# Antibody variants against a recombinase domain-containing protein

The target is a recombinase domain-containing protein from Oscillospiraceae, possibly a single domain of it.

Target sequence (residues cited without a prefix): MSNRYIPYGYKFEAGQPIPHPDESKIVQEIFAHYSAGDSLKVIAEDLTYRQVEYSPGKTSWDKARIKRILENSRYIGSDEYPALISKEQFVAANLKKEQTNTNEYLGHCGQQFGGM

Starting antibody Fv (heavy chain H: and light chain L:, each numbered sequentially): VH: DVQLQESGPSLVKPSQTLSLTCSVTGDSIRYDFWSWIRKFPGNRLEYMGYVFLGGDTSYNPSLKSRISITRDTSKNQYYLDLNSVTTEDTATYYCANTLYGYWGQGTLVTVSA VL: DIVLTQSPATLSVTPGNSVSLSCRASQSVNSFLHWYQQKSHESPRLLIKAASTLFSGIPSRFSGSGSGTDFTLSINSVETEDFGMYFCQQDYSSPETFGGGTKLEIK

Computed backbone of the complex, before any changes:
Amino acid sequence: MSNRYIPYGYKFEAGQPIPHPDESKIVQEIFAHYSAGDSLKVIAEDLTYRQVEYSPGKTSWDKARIKRILENSRYIGSDEYPALISKEQFVAANLKKEQTNTNEYLGHCGQQFGGM
Amino acid sequence: DVQLQESGPSLVKPSQTLSLTCSVTGDSIRYDFWSWIRKFPGNRLEYMGYVFLGGDTSYNPSLKSRISITRDTSKNQYYLDLNSVTTEDTATYYCANTLYGYWGQGTLVTVSA
Amino acid sequence: DIVLTQSPATLSVTPGNSVSLSCRASQSVNSFLHWYQQKSHESPRLLIKAASTLFSGIPSRFSGSGSGTDFTLSINSVETEDFGMYFCQQDYSSPETFGGGTKLEIK
């Protein structure tokens, strides 16, 4: 049996995914900090500094790992995985991402022009 | 003010498809979770499923072979299709965004020969 | 599926008195347990989110407590508009489920 994937935040017990006692709190922190205004980079640097393991022996977090956690809808209680965060938290985090992407796009189109 | 309103037939024959529309005003259905929930005679509530960000869905496994929830963001409407109905599907059907406590008035659908 | 068992099935109370309604889950739902009121011919009304958070616009006589498997909705000094059905609902594990309800009626 090779390469069984378990999303960060969970462990198996009796063949069922359940919240991991430590990792589930880190998932909750990531969503809370991102919704409070922290960037993906800041969150990743904080977890790296605190030496939080995302897999055995690996503590070097990057923006892509944070982004994958924020986008993982299993954390709201889907696909056999129990909820670690509320639907409100998931919507808030992902709406912020949509607004950030939209603002970057609109920033190029909606920039103020001096000298009219 | 957000308002949800169910519309569709009140009577459906067994083996047919039950199709309902939820019309939403005051908020965009493009975001958040938009659900269908039904209440059987005898006051039993059943969560049927939802559609959310990007059009993704989640369905109650007991209904998964028969249910489809879709949306049309240009009309700000989302839909329930329930195939192969039986008399056991007789219920009051609600559309809802439960995160914010928004519910339609409910529509009674009777499945009868 | 997580089964939510509400007790009692019917609760008779004189207005002005306080009551507690029980919801028990067949397995832990952590704090992902919500309370609704439904009066006759009305849609459900969200009262309490996440076991204990009073929803916006809900009178402070309503409160919720508990975590894991045992949850309580409390109504201090019941008013005549409080009579109706009360449901608990969990969204911890798919599928989301509702309890069977408690009917609150005038004594």

All structures and binding effects here are model predictions, and experiments might show something different.

## Variant 1

Problem: H:Tyr50 in CDR-H2 rests against target Lys87, and L:Phe32 in CDR-L1 covers loop residues Ala83, Ile85 and Ser86. With H:Y50L + L:F32Y, would the predicted complex be more or less stable?

Solution: Much less stable. L:Tyr32 adds a hydrogen bond to the Ile85 backbone, but H:Leu50 only grazes Lys87 and the pose shifts. Losing the ring beside the lysine may contribute.

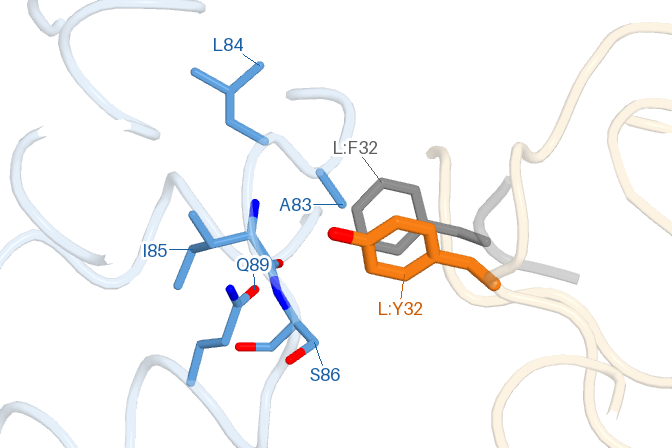
L:F32Y near Ala83, Ile85 and Ser86, with the old side chain gray, the new one orange and target residues blue. The close-ups each come from a single predicted structure, whose polar contacts are dashed; the discussion ignores those that don't recur across predictions.

## Variant 2

Problem: L:Phe32 covers the loop, and framework L:Lys49 forms a salt bridge with Glu88. L:Tyr92 in CDR-L3 lies against Pro82 and Ala83, with a backbone-to-backbone hydrogen bond to Ala83. Is L:F32W + L:K49Y + L:Y92K predicted to bind worse?

Solution: Yes, far worse. The model finds no reliable pose. Tyrosine cannot form the salt bridge, though any of the substitutions could be responsible.

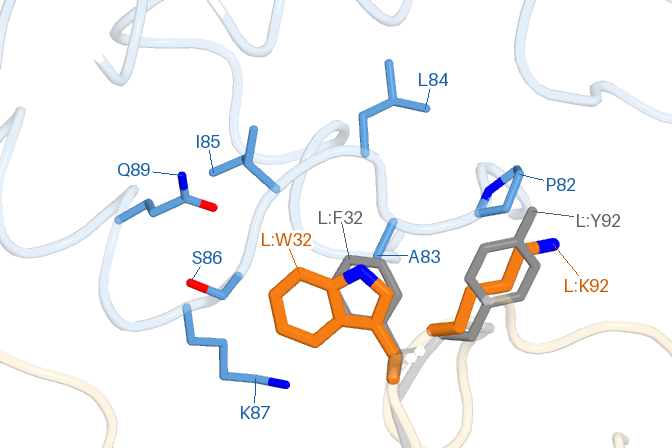
L:F32W + L:Y92K laid onto the parent's pose, near Pro82, Ala83 and Ile85.

## Variant 3

Problem: H:Asp32 in CDR-H1 brushes Val91, L:Ser93 brushes Gly77, and L:Tyr92 holds Pro82 and Ala83. Is H:D32S + L:Y92K + L:S93G a predicted improvement or regression over the parent sequence?

Solution: A large regression, with the antibody's placement uncertain. Losing the ring that covers Pro82 is a plausible cause, and glycine may also loosen CDR-L3.

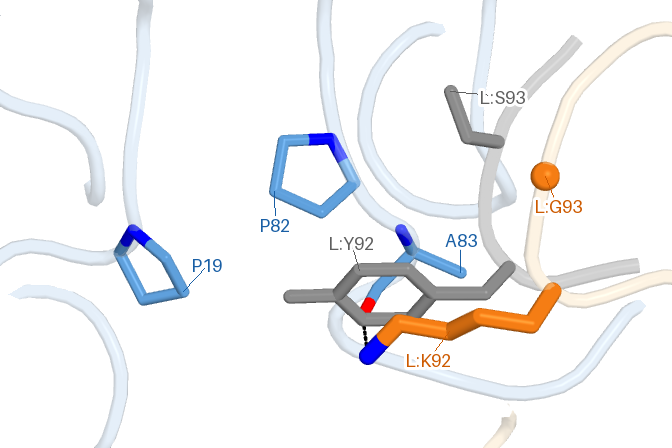
L:Y92K + L:S93G near Pro19, Pro82 and Ala83.

## Variant 4

Problem: H:Leu99 in CDR-H3 contacts Lys87 and Glu88, while L:Phe32 and L:Tyr92 share the target loop. Does H:L99K + L:F32S + L:Y92M favour or disfavour predicted binding?

Solution: It strongly disfavours binding, and no dependable pose emerges. Two rings disappear and a positive charge arrives at a position beside Lys87; either could hurt.

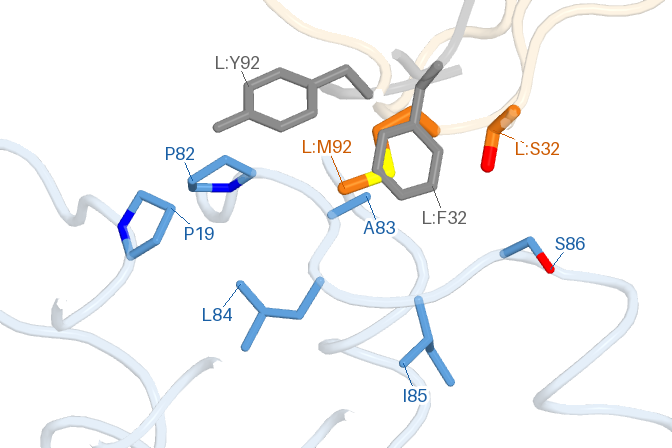
L:Y92M + L:F32S near Pro82, Ala83 and Ile85.

## Variant 5

Problem: H:Phe33 sits against helical residues Ile76, Lys87 and Val91, and L:Phe32 against the loop. Does H:F33Y + L:F32Y help or harm predicted binding?

Solution: It harms it greatly, leaving the binding mode unresolved. Only two hydroxyls are added, so at least one site may lack room or a suitable partner for a polar group.

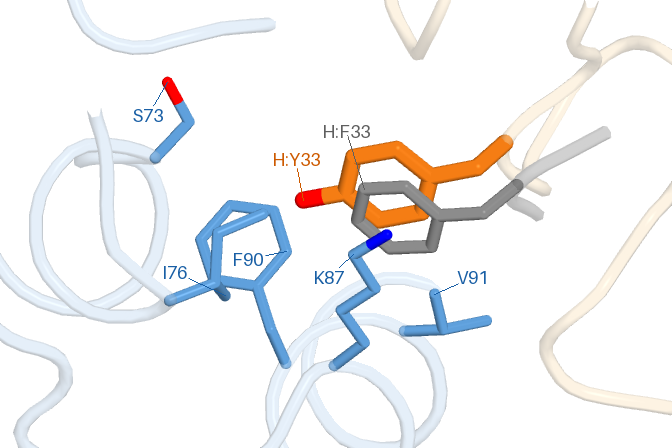
H:F33Y near Ile76, Lys87 and Val91.

## Variant 6

Problem: H:Tyr31 contacts Leu95, H:Phe52 contacts Ser73, and L:Tyr92 covers Pro82 and Ala83. Would H:Y31F + H:F52Y + L:Y92V make the modelled complex more or less stable?

Solution: Far less stable, with no trustworthy pose. Trading the broad L:Tyr92 ring for a short valine is the most drastic change, but its effect is not isolated.

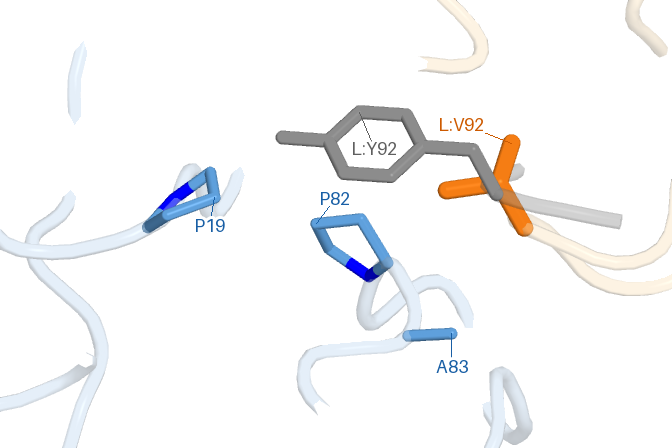
L:Y92V near Pro19, Pro82 and Ala83.

## Variant 7

Problem: H:Phe33 touches Ile76, Lys87 and Val91, and L:Phe32 touches Ala83, Ile85 and Ser86. Is H:F33L + L:F32Y expected to bind worse?

Solution: Yes, worse. H:Leu33 loses Ile76, while H:Tyr50 and H:Phe52 lose their contacts. L:Tyr32 gives up Ser86 but hydrogen-bonds to the Leu84 and Ile85 backbone. The drop is milder than in variant 5, which differs only at H:33, suggesting that leucine fits there better than tyrosine.

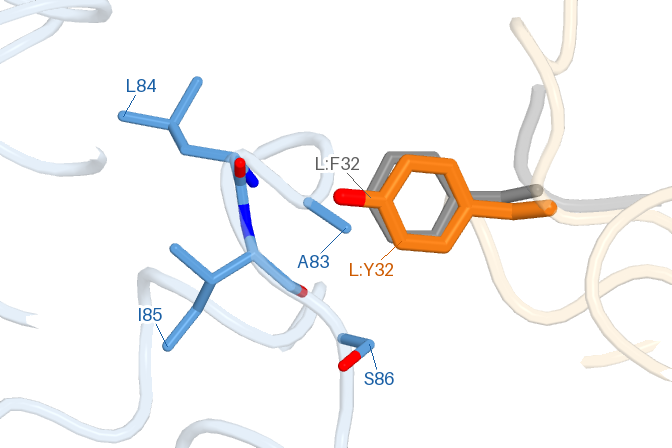
L:F32Y near Ala83, Leu84 and Ile85.

## Variant 8

Problem: H:Phe33 occupies the patch of Ile76, Lys87 and Val91, while L:Ser94 skims Gly77 and Ser78. For predicted binding, is H:F33Q + L:S94Q an improvement or a regression?

Solution: A severe regression. The model cannot place the antibody with confidence. A polar amide is probably a poor match for the mostly nonpolar patch, although L:Gln94 may share the blame.

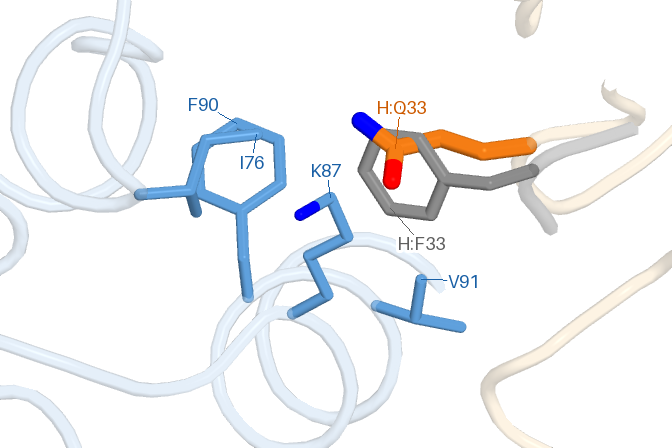
H:F33Q laid onto the parent's pose, near Ile76, Lys87 and Val91.

## Variant 9

Problem: H:Tyr31 rests on Leu95, and H:Asp32 just reaches Val91, both on a target helix. Comment on whether H:Y31K + H:D32T favours or disfavours modelled binding.

Solution: It favours binding, and this variant becomes the parent sequence. H:Lys31 keeps the Leu95 contact, presumably through its hydrocarbon stem, and H:Thr32 settles against Val91. Replacing a carboxylate with a methyl-bearing side chain plausibly suits valine, though the two substitutions cannot be separated.

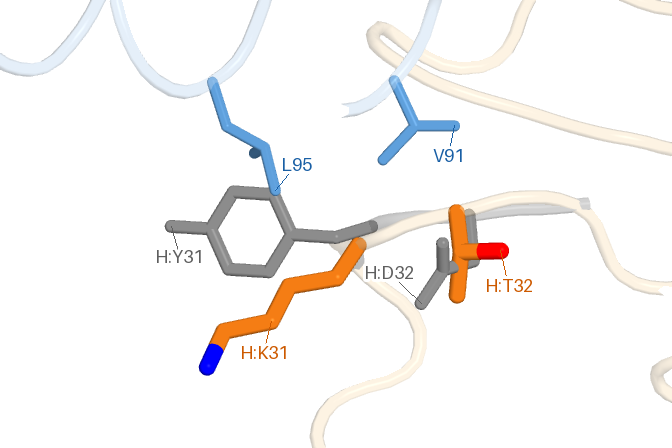
H:Y31K + H:D32T near Val91 and Leu95.

## Variant 10

Problem: In the new parent, H:Phe33 contacts Ile76, Lys87 and Val91, H:Phe52 contacts Ser73 and Phe90, and L:Ser94 grazes Gly77. Does H:F33L + H:F52L + L:S94P help or harm predicted binding?

Solution: It helps, and all three substitutions join the parent sequence. L:Pro94 nestles against Gly77, Ser78 and Glu80. H:Leu33 retains only Lys87 and H:Leu52 touches lightly, but H:Tyr50 gains Ile76 and H:Leu53 moves from Phe90 to Leu95. Smaller side chains may let their neighbours settle, while proline may stiffen CDR-L3.

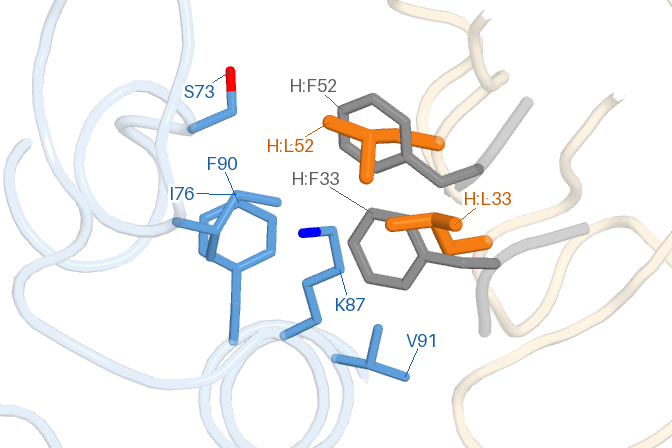
H:F33L + H:F52L near Ser73, Ile76, Lys87 and Phe90.

## Variant 11

Problem: H:Leu33 touches Lys87, H:Leu99 spans Lys87, Glu88 and Val91, and L:Pro94 meets Gly77, Ser78 and Glu80. With H:L33Y + H:L99E + L:P94T, would the computed complex be more or less stable?

Solution: Much less stable. H:Tyr33 keeps Lys87, and L:Thr94 trades proline's packing for a hydrogen bond to the Gly77 backbone. H:Glu99 sits close to Glu88, where like charges probably repel.

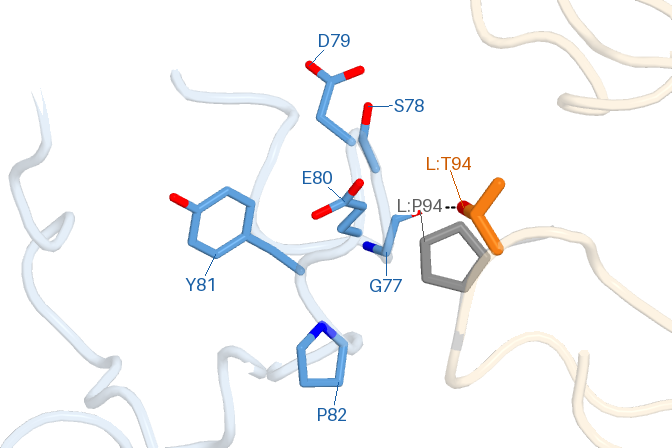
L:P94T near Gly77, Ser78 and Glu80.

## Variant 12

Problem: H:Leu33 and H:Tyr50 flank Lys87, with H:Tyr50 also reaching Ile76, and L:Glu96 forms a salt bridge to that lysine. Is H:L33M + H:Y50L + L:E96L predicted to bind worse?

Solution: Yes, much worse, and in a different pose. H:Met33 brushes Leu95 and Glu98, L:Leu96 brushes Leu95, and H:Leu50 has no consistent contact. Changing three partners of Lys87 likely dismantles an anchor.

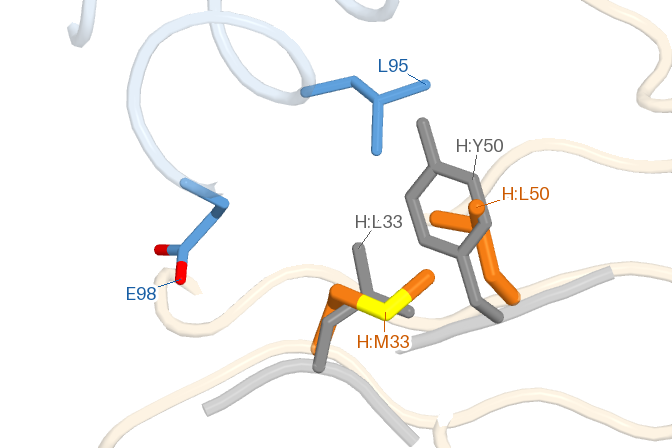
H:L33M + H:Y50L near Leu95 and Glu98, with the parent laid onto the new pose.

## Variant 13

Problem: H:Thr32 now touches Val91 only lightly, and H:Leu33 contacts Lys87. Is H:T32V + H:L33Y a predicted improvement or regression over the parent sequence?

Solution: A large regression. H:Val32 engages Phe90 and Val91, and H:Tyr33 keeps Lys87, but H:Tyr50 loses Ile76 and H:Leu53 loses Leu95. As in variants 5 and 11, tyrosine at H:33 accompanies a steep drop, perhaps by crowding its neighbours.

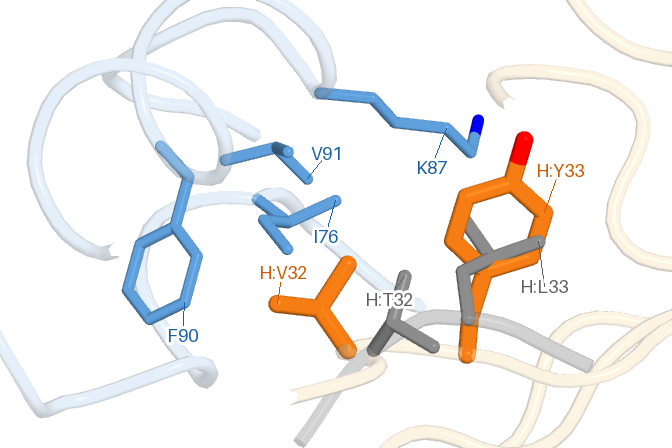
H:L33Y + H:T32V near Lys87, Phe90 and Val91, with the parent laid onto the new pose.

## Variant 14

Problem: H:Arg30 makes no lasting target contact, while L:Lys49 and L:Asp91 form salt bridges with Glu88 and Lys87, respectively. Does H:R30Y + L:K49L + L:D91E favour or disfavour predicted binding?

Solution: It sharply disfavours binding. H:Tyr30 and L:Leu49 find no partner, and L:Glu91 touches Lys87 without a salt bridge. The pose shifts, losing contacts with Leu95 and Glu80. Glutamate keeps the charge, so side-chain length may matter too.

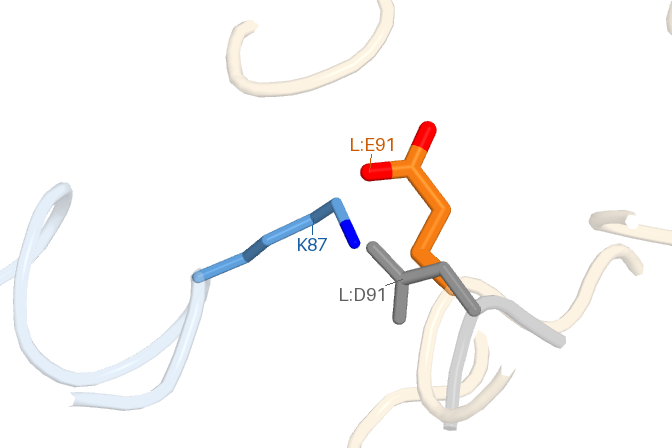
L:D91E near Lys87, with the parent laid onto the new pose.

## Variant 15

Problem: H:Leu99 contacts Lys87, Glu88 and Val91, and L:Pro94 contacts Gly77, Ser78 and Glu80. Does H:L99V + L:P94I help or harm computed binding?

Solution: Neither, really, so the parent sequence stays. H:Val99 loses Val91 and L:Ile94 loses Glu80, but both keep their other partners. Elsewhere, H:Thr32 closes on Val91 and L:Phe32 gains Leu84, while L:Tyr92 packs less against Ala83. Both substituted sites seem to tolerate another aliphatic residue.

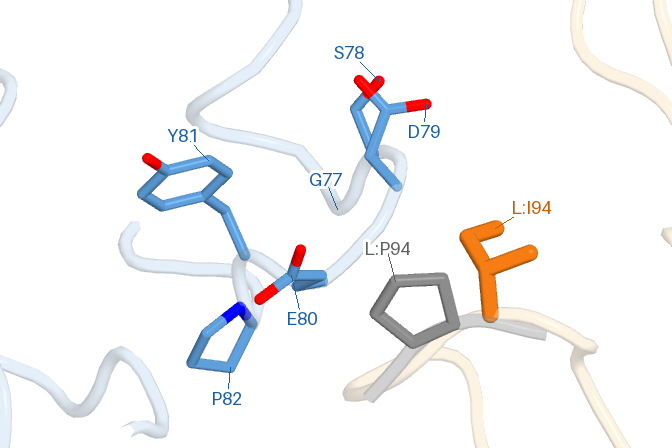
L:P94I near Gly77, Ser78 and Glu80.

## Variant 16

Problem: L:Phe32 covers Ala83 and Ile85, and L:Tyr92 covers Pro82 and Ala83 while bonding to the Ala83 backbone. Would L:F32I + L:Y92P make the predicted complex more or less stable?

Solution: Far less stable. L:Ile32 loses touch with the target, L:Pro92 only skims Ala83, and the pose shifts. The backbone hydrogen bond is gone too. New heavy-chain contacts with Ile76, Phe90 and Val91 apparently cannot replace the hold on this loop.

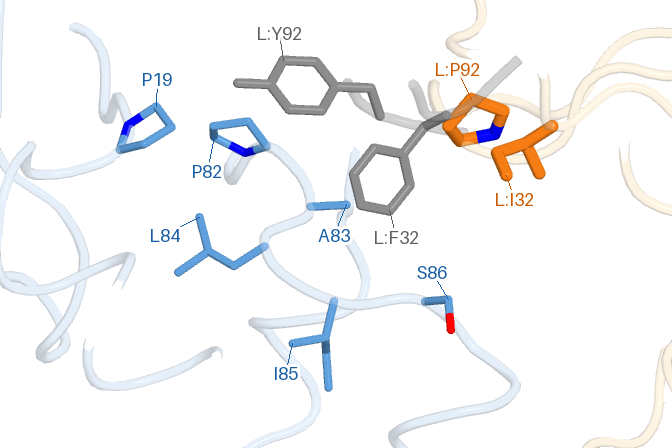
L:Y92P + L:F32I near Pro82, Ala83 and Ile85.

## Variant 17

Problem: H:Leu52 lightly touches Ser73, Ile76 and Phe90, H:Ser58 grazes Ser78, and L:Tyr92 lies over Pro82 and Ala83. Is H:L52N + H:S58Y + L:Y92W expected to bind worse?

Solution: Yes, far worse, with no well-defined pose. Two larger side chains may crowd the interface, or asparagine may suit its nonpolar neighbours poorly. No contacts are available to distinguish these explanations.

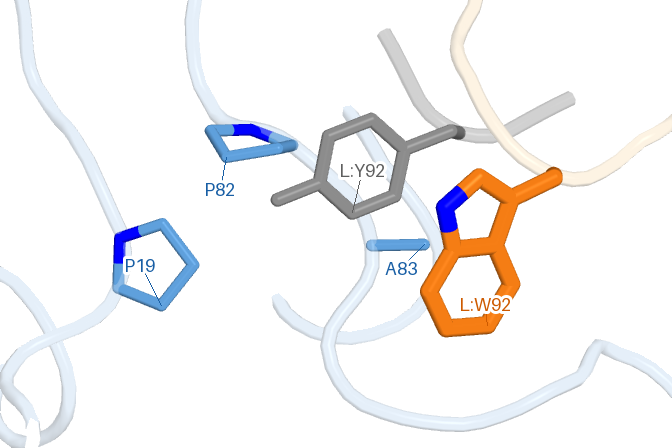
L:Y92W near Pro19, Pro82 and Ala83.

## Variant 18

Problem: H:Lys31 rests against Leu95, and L:Phe32 against Ala83 and Ile85. For modelled binding, is H:K31S + L:F32G an improvement or a regression?

Solution: A large regression. H:Ser31 scarcely reaches Leu95, and L:Gly32 makes no stable contact. The pose shifts, and Lys87 loses both H:Leu99 and its salt bridge with L:Asp91. The two original side chains may help position the antibody around that lysine.

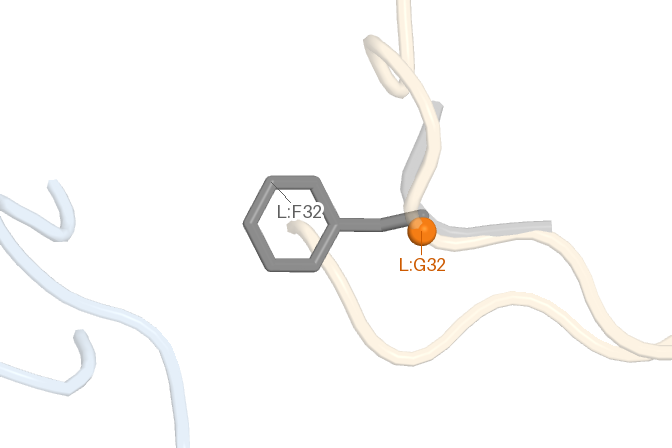
L:F32G, with the parent laid onto the new pose and no target residue near enough to draw.

## What this target wants from a binder

The best design is variant 10, carrying H:Y31K + H:D32T + H:F33L + H:F52L + L:S94P. It is predicted to bind far better than the starting antibody, with a confidently modelled interface.

Final sequence: VH: DVQLQESGPSLVKPSQTLSLTCSVTGDSIRKTLWSWIRKFPGNRLEYMGYVLLGGDTSYNPSLKSRISITRDTSKNQYYLDLNSVTTEDTATYYCANTLYGYWGQGTLVTVSA VL: DIVLTQSPATLSVTPGNSVSLSCRASQSVNSFLHWYQQKSHESPRLLIKAASTLFSGIPSRFSGSGSGTDFTLSINSVETEDFGMYFCQQDYSPPETFGGGTKLEIK

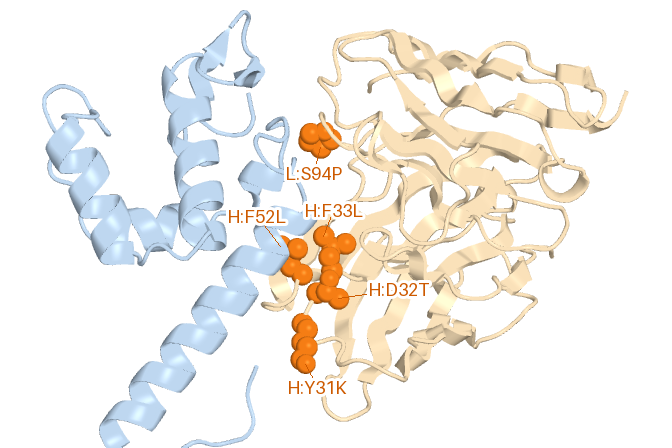
The whole final complex, with the target pale blue, the binder pale orange and side chains that differ from the start as orange spheres.

Every variant combines substitutions, so preferences at single positions are inferences. The predictions favour surrounding target Lys87 with two acids, L:Asp91 and L:Glu96, and with the nonpolar surfaces of H:Leu33, H:Tyr50 and H:Leu99. Neighbouring Glu88 pairs with a positive residue, L:Lys49.

On the target loop from Gly77 to Ser86, they favour L:Phe32 over Ala83 and Ile85, and L:Tyr92 over Pro82 with its backbone bond to Ala83. Every variant replacing either ring fares worse, even when the replacement is aromatic. Proline or isoleucine suits L:94. Along the helix bearing Val91 and Leu95, they favour side chains with hydrocarbon reach, such as H:Lys31, H:Leu53 and leucine or valine at H:99.

The predictions argue against tyrosine or glutamine at H:33, leucine at H:50, either charge at H:99, and disturbing the salt bridges. An added hydrogen bond is not enough to offset other losses: variants 1, 7 and 11 each gain hydrogen bonding to the target backbone and are still predicted to bind worse.